# Editing a nanobody against a bacterial DUF5679 protein

A tryptophan, the bulkiest of the amino acids, sits in a short helix of a bacterial DUF5679 domain-containing protein, the target of this design run. The binder was a 126-residue nanobody. Nothing was tested in a lab: every structure and every outcome described here was computed.

Target sequence, possibly one domain of the protein: MTQQKPRPVPGVFKNVMVPIQLWLLGQGRCVGCGRDLGSGKSTPIKGVGQKIVCECGRVFIKEAKTNQYRRALLSEV

Starting nanobody: QVQLVESGGGLVQAGGSLRLSCAASGRTSSILIVGWFRQAQGKEREFVATILWGGTSTYYTNSVKGRFTISRDDATNTVYLQMNSLKPEDTAIYYCAAHVSADGVYFYSAEEWNYWGQGTQVTVSS

A model of the two together, with the target as the first chain:
Amino acid sequence: MTQQKPRPVPGVFKNVMVPIQLWLLGQGRCVGCGRDLGSGKSTPIKGVGQKIVCECGRVFIKEAKTNQYRRALLSEV
Amino acid sequence: QVQLVESGGGLVQAGGSLRLSCAASGRTSSILIVGWFRQAQGKEREFVATILWGGTSTYYTNSVKGRFTISRDDATNTVYLQMNSLKPEDTAIYYCAAHVSADGVYFYSAEEWNYWGQGTQVTVSS
């Protein structure tokens, strides 16, 4: 099982992860597990939108102004 | 916990086609997406295409749209990259990679592609 260890990934791969995560969010999907964010636990945040907690534990915001999903900031978790 | 094995690389003339395979084994139920990256000599490794592990949704880099198709065979846990209308600029080592979800609410560090194959060479001659 010598190939199962993660390899160090240069910072260039972080740059490609952002577009992929944006694609997943545009599909209404959790960027961590792929579940439908519409099925997550939703609670309102005054002046912002909805806090969405995926079954996997990841936290997102559905913006009231745009109806678009984004990852929650640590302060919003 | 996940192993990835690429195959199908080789030498092909411009305008030709190749199909790459990426067989996944191990704890494949934790995979979120599988994708292809490529690295040409002297260049940074770049994203090519990705597919949801349990679905049909796909995403491509612009330079391969309309020419490359990523697909998945559920029965064999294998992801394919069908490469048509190949150009010399497509010459690279092609890597299969898997992004596996991690639990935890408090860690929003970039989730890296956790598992990588060893790569398969694709050479497109003019």

Numbering runs sequentially along each chain, rather than by an antibody scheme, and CDR1 to CDR3 are the nanobody's three binding loops. The tryptophan is the target's W23. The starting design could not be placed reliably on the target. A script chose the edits, applying each trial to the best design so far.

## Trial 1: G54S/T58G

The CDR2 edits G54S/T58G outperformed the starting design in silico and were kept. The binder now had a definite position, with its S54 hydrogen-bonded to the target's R29 and its G58 just grazing the target's W23. Serine supplies a hydroxyl that can accept a hydrogen bond from arginine, while glycine frees space and loosens the backbone. Either change could have helped.

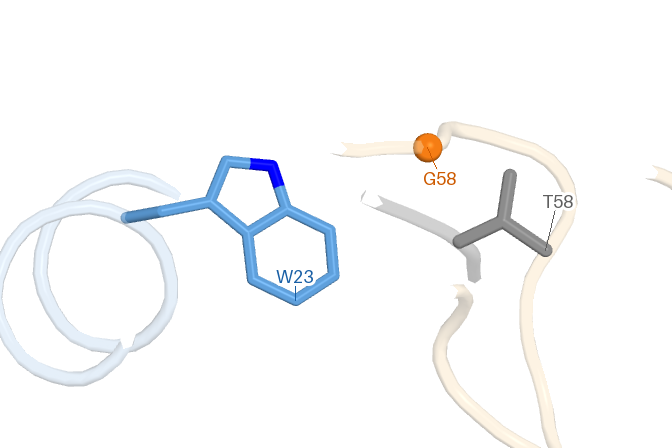
The binder's T58G edit beside target W23, with the old side chain in gray, the new one in orange and target residues in blue. In every panel, a dashed line is a polar contact in that particular model; only those that persist from model to model count as bonds in the text.

## Trial 2: I33L

I33L, in CDR1, was predicted to bind more tightly and was carried forward. The isoleucine had only brushed the target's I20, W23 and L24, whereas leucine rested against I20. The binder also moved: its L32 and F107 reached the target's C33 and L74, respectively, and its T50 and L52 left W23. Leucine branches farther from the backbone than isoleucine, so shape probably mattered more than hydrophobicity.

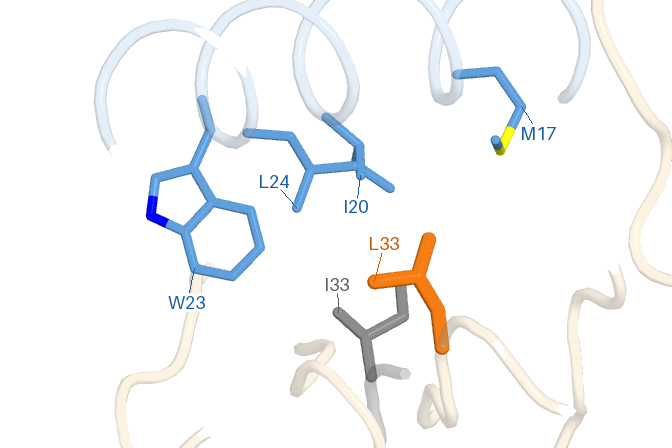
The binder's I33L edit with target M17, I20, W23 and L24.

## Trial 3: G55P/Y59V

G55P/Y59V, both in CDR2, ranked far lower and was discarded. The binder's G55 had lain at the edge of the target's R29, and its Y59 against the target's I20 and W23. Afterward, no dependable placement emerged. Proline restricts a backbone that glycine leaves flexible, and valine covers much less surface than tyrosine, so both edits were plausible causes.

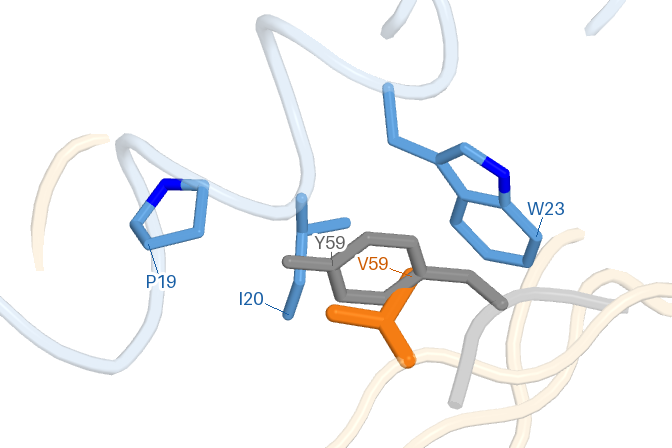
The binder's Y59V edit with target P19, I20 and W23.

## Trial 4: L52F/D103F

With L52F in CDR2 and D103F in CDR3, predicted affinity was far lower, and the pair was dropped. The binder's L52 had nestled against the target's L24 and R29, and its D103 had been in slight contact with the target's R58. Again the complex could not be modelled with confidence. A ring may have crowded position 52, or losing an acid near an arginine may have been costly.

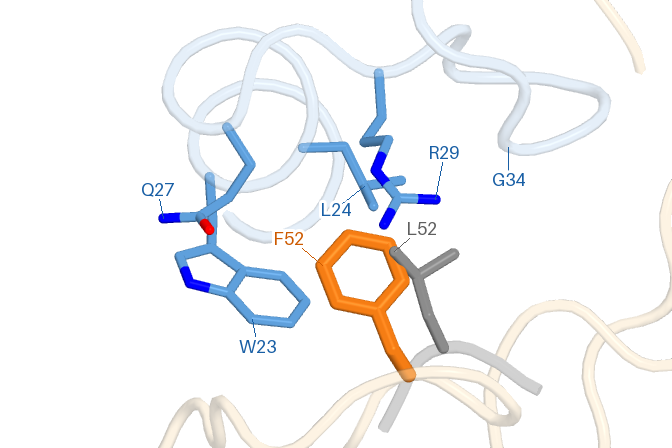
The binder's L52F edit with target W23, L24, Q27, R29 and G34.

## Trial 5: L32A/Y108G

L32A in CDR1, combined with Y108G in CDR3, underperformed in silico and was not kept. The binder's L32 had covered the target's G32 and C33, but alanine reached only C33. Its Y108 had leaned on the target's R71, while glycine merely skimmed Q21. Other binder residues traded partners, gaining the target's L24 and W23 but losing I20, M17 and L74. Trimming two large side chains probably left the interface less well filled.

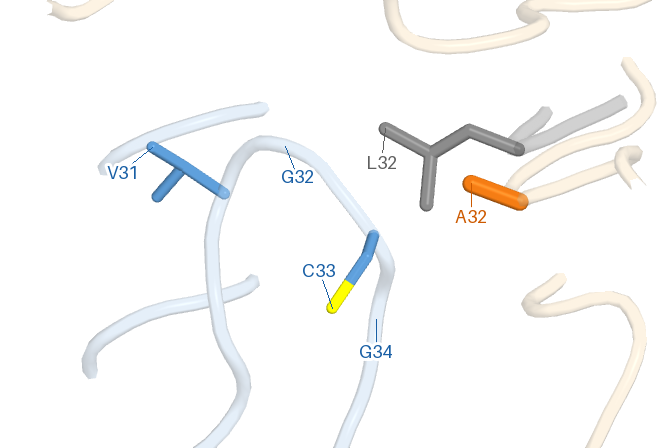
The binder's L32A edit with target V31, G32, C33 and G34.

## Trial 6: H99Y/F107D

The CDR3 pair H99Y/F107D was expected to be a stronger binder and became the best design so far. Tyrosine at binder position 99 lay against the target's M17, as histidine had. Aspartate at 107 gave up the phenylalanine's contact with the target's L74, and the binder's L33 lost the target's I20. These losses do not explain an improvement, although the larger ring at 99 may have suited the flexible, nonpolar methionine.

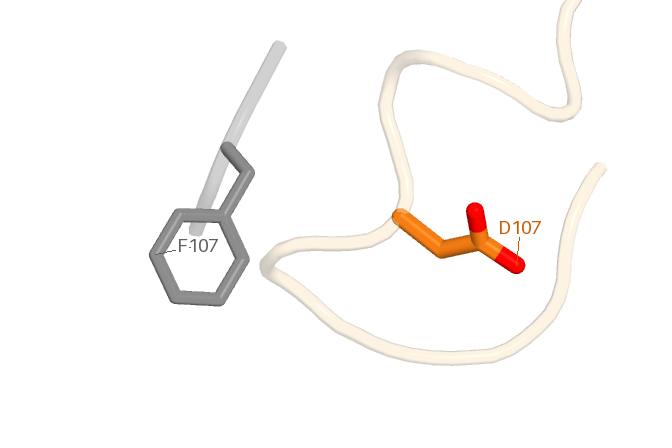
The binder's F107D edit, with the old binder laid onto the new pose and no target residue near enough to draw.

## Trial 7: L52N/Y59W

L52N/Y59W, in CDR2, was predicted to bind far more weakly and was rejected. Asparagine at binder position 52 kept the target's L24 but lost R29. Tryptophan at 59 added the target's P19 to I20 and W23, and the binder's L33 and Y108 gained the target's L24 and Q21, respectively. Touching more residues did not mean a better fit, perhaps because a polar amide faced a leucine or because the larger ring sat awkwardly.

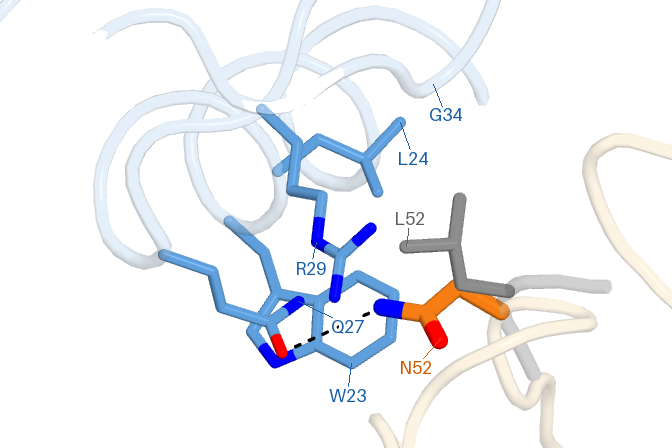
The binder's L52N edit with target W23, L24, Q27, R29 and G34.

## Trial 8: E112T/W113F

E112T/W113F, in CDR3, ranked higher, and both edits were retained. The binder's E112 had touched the target's P10 and hydrogen-bonded to the backbone of G11, whereas threonine sat against M17. At binder position 113, tryptophan had spanned the target's F13 and M17, and phenylalanine spanned M17 and I20.

The binder settled differently. Its L32 moved from the target's G32 and C33 to L24 and G34, its L33 gained W23, and its R45 left F13. The two smaller side chains may have let it sit more snugly along the helix, though their contributions could not be separated.

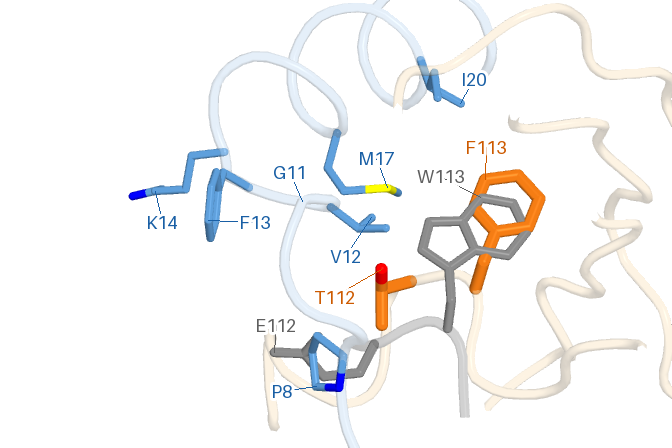
The binder's E112T/W113F edits with target P8, G11, V12, F13, K14, M17 and I20.

## Trial 9: L52A/Y59F

Predicted affinity was lower for L52A/Y59F in CDR2, so the pair was set aside. The binder's L52 had by now been pressing against the target's W23 and Q27, and alanine only grazed W23 and R29. Phenylalanine at 59 preserved the tyrosine's contacts with the target's P19, I20 and W23. The binder's S57 lost both its contact with W23 and a hydrogen bond to Q27. Thinner coverage of the tryptophan was a likely cause, but the missing tyrosine hydroxyl could also have mattered.

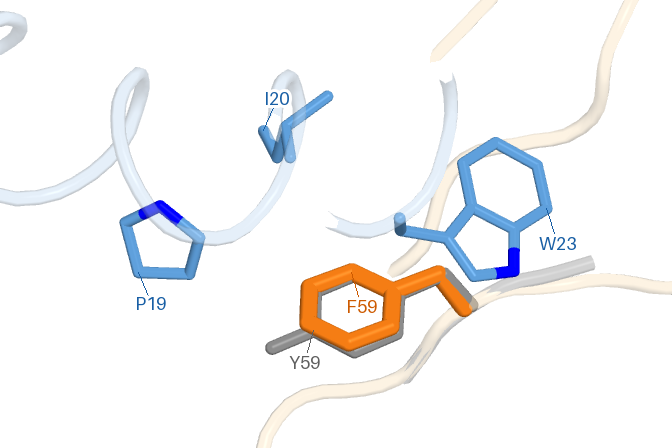
The binder's Y59F edit with target P19, I20 and W23.

## Trial 10: T112Y

T112Y, alone in CDR3, underperformed by a wide margin in silico and was discarded. Tyrosine still met the target's M17, as threonine had. However, the binder's L33 and T50 both left the target's W23, and its L32 left L24. New contacts formed with the target's G32, I20 and L24, the last through binder L52. This suggested that a large ring at 112 disturbed the fit well beyond its own neighbors.

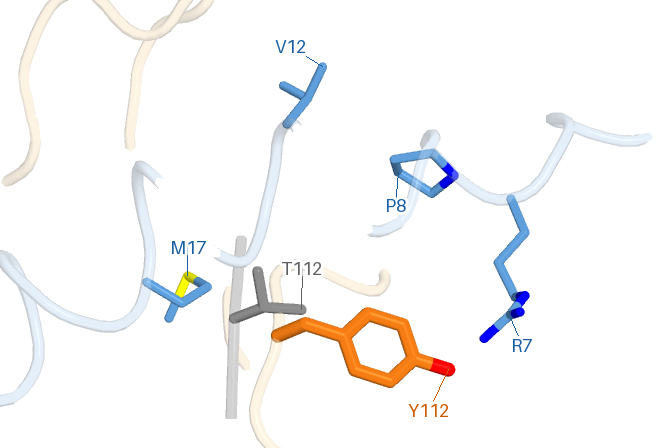
The binder's T112Y edit with target R7, P8, V12 and M17.

## Trial 11: Y106G

Y106G, in CDR3, ranked about level with the best design so far and was not adopted. Neither tyrosine nor glycine had a persistent contact with the target, and the only loss was between the binder's S57 and the target's W23. This ring apparently contributed little to the interface.

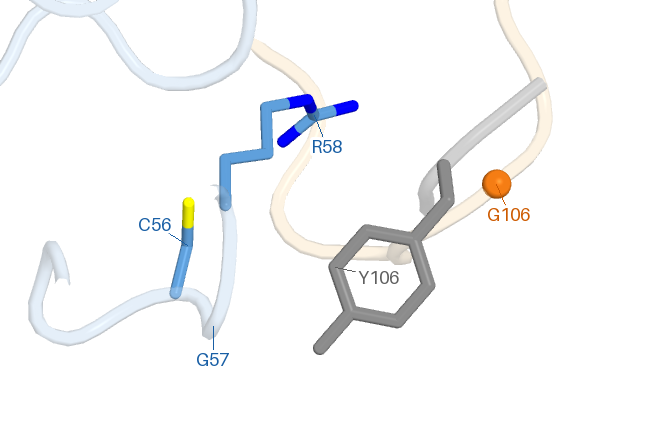
The binder's Y106G edit with target C56, G57 and R58.

## Trial 12: Y59K/S101F

Y59K in CDR2, with S101F in CDR3, was expected to be a much weaker binder and was dropped. Lysine at binder position 59 still reached the target's P19, I20 and W23, and phenylalanine at 101 added the target's G32 to the serine's contact with C33. Meanwhile, the binder's L32 lost the target's L24 and G34, and its L52 traded Q27 for L24. A charge on a nonpolar patch, or extra bulk against the target's loop, could have accounted for the decline.

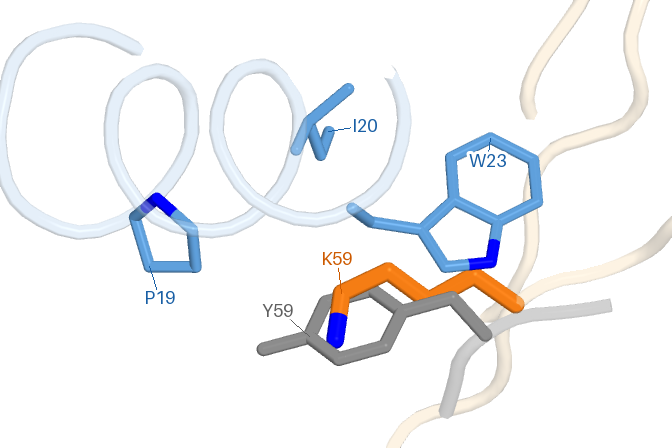
The binder's Y59K edit with target P19, I20 and W23.

## Trial 13: Y108D/F113W

Y108D/F113W, in CDR3, ranked much lower and was not carried forward. Binder position 108 made no lasting contact before or after. The restored tryptophan at 113 returned to the target's F13 and M17, giving up I20. The binder slid, and although its T50 and L52 found new partners, its L32 lost the target's L24 and G34 and its L33 lost W23. This partial reversal of trial 8 was consistent with phenylalanine fitting better, though Y108D may have shared the blame.

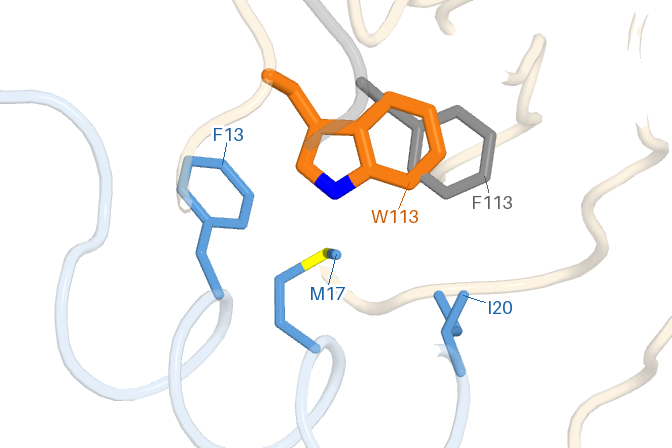
The binder's F113W edit with target F13, M17 and I20.

## Trial 14: Y59R/A102S

Y59R in CDR2, with A102S in CDR3, was predicted to bind much more weakly and was rejected. Arginine at binder position 59 retained the target's P19 and W23 but lost I20. The binder's A102 had made backbone hydrogen bonds to the target's G32 backbone and to R58, and serine kept only the latter. As the binder repositioned, it gained contacts with the target's P6 and L24 but lost Q27, a salt bridge to R35 and a hydrogen bond to Q21. Either edit might have unseated it.

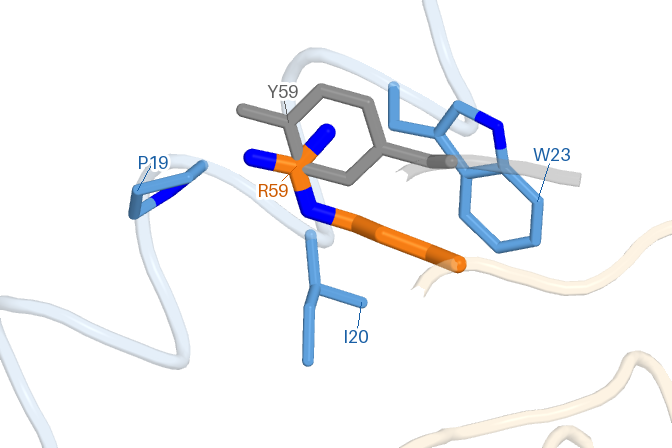
The binder's Y59R edit with target P19, I20 and W23.

## Trial 15: L32I

L32I, in CDR1, outperformed the best design so far in silico and replaced it. Isoleucine kept the leucine's contacts with the target's L24 and G34 and added C33. The binder's L52 gained the target's R29, while its E111 lost V31. Branching close to the backbone seemed to suit the space between the target's helix and loop. At neighboring binder position 33, the opposite swap had been favored, showing how local such shape preferences can be.

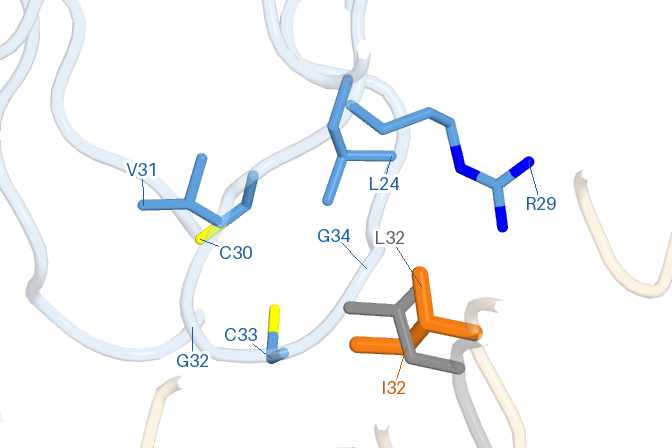
The binder's L32I edit with target L24, R29, C30, V31, G32, C33 and G34.

## Trial 16: D103E

Predicted affinity was essentially unchanged by D103E in CDR3, and the aspartate stayed. Neither acid engaged the target consistently. The binder's S101 lost the target's C33, and its A102 lost the backbone hydrogen bond to R58, without evident cost. Lengthening the side chain at the same charge appeared to offer nothing here.

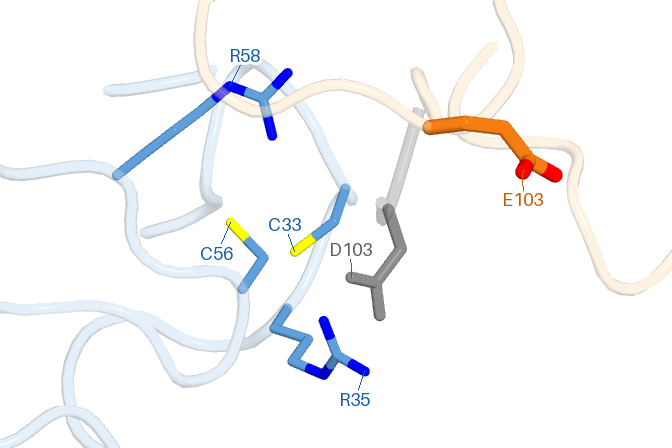
The binder's D103E edit with target C33, R35, C56 and R58.

## Trial 17: Y59F/F113H

Y59F in CDR2, with F113H in CDR3, ranked far below the best design so far and was discarded. Phenylalanine at binder position 59 again held the target's P19, I20 and W23. Histidine at 113 lost the target's M17 and I20 and found no stable replacement. The binder moved, gaining contacts with the target's F13, I20 and L24 elsewhere, while its I32 left L24 and G34 and its L33 left W23. The smaller, more polar ring at 113 was the likelier cause, but Y59F was never tested alone.

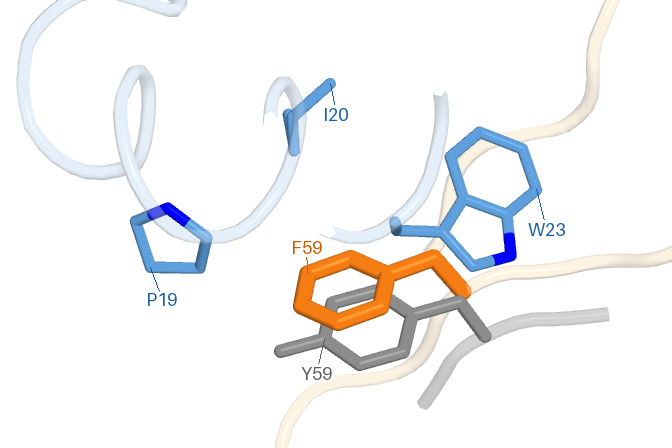
The binder's Y59F edit with target P19, I20 and W23.

## Trial 18: V105T

V105T, in CDR3, performed about equally in silico and was not kept. Valine had only brushed the target's R58, whereas the threonine residue hydrogen-bonded to it through its backbone. The binder's E111 also regained the target's V31. The new bond may have added little because water competes for polar groups at an interface's edge.

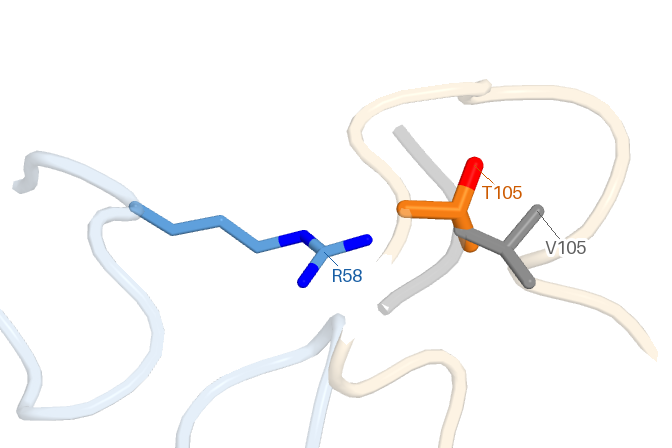
The binder's V105T edit with target R58.

## The final design

The best design overall came from trial 15 and carried L32I/I33L/G54S/T58G/H99Y/F107D/E112T/W113F. It ranked far higher than the start, and its interface was predicted with confidence.

Final nanobody: QVQLVESGGGLVQAGGSLRLSCAASGRTSSIILVGWFRQAQGKEREFVATILWSGTSGYYTNSVKGRFTISRDDATNTVYLQMNSLKPEDTAIYYCAAYVSADGVYDYSAETFNYWGQGTQVTVSS

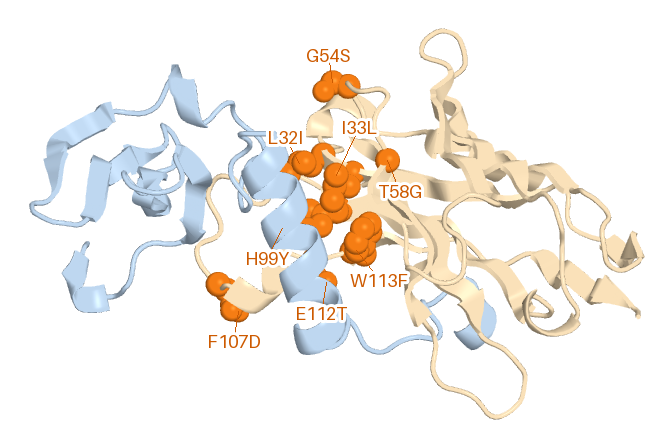
The whole final complex, with the target in pale blue, the binder in pale orange and side chains that differ from the start as orange spheres.

## What this target wants from a binder

The predictions favor close nonpolar coverage of the target's helical face, from V16 to L24. In the final model, the binder's L33, T50, L52, S57 and Y59 surrounded the target's W23, and its Y99, T112 and F113 gathered around M17. Framework residues helped, with the binder's F47 against the target's V16 and I20, and its F37 and W116 against V12.

Polar contacts bordered this patch. The binder's S54 hydrogen-bonded to the target's R29, its Y99 to Q21 and the V31 backbone, and its A102 backbone to G32 and R58. The binder's E111 formed salt bridges with the target's R58 and R71, suggesting value in an acid there, although that position was never edited.

Single edits gave the clearest predicted preferences in the binder: isoleucine at 32, leucine at 33, and threonine over tyrosine at 112. Paired edits pointed less directly to leucine at 52, tyrosine at 59 and phenylalanine at 113, since every trial that replaced one of these ranked lower. Positions 103, 105 and 106 tolerated the single edits tried.

The predictions therefore argue against bulk at 112 and, more tentatively, against charge at 59 or resizing the side chains at 52 and 113. They favor side chains shaped to keep the binder seated around the target's M17, I20, W23 and L24.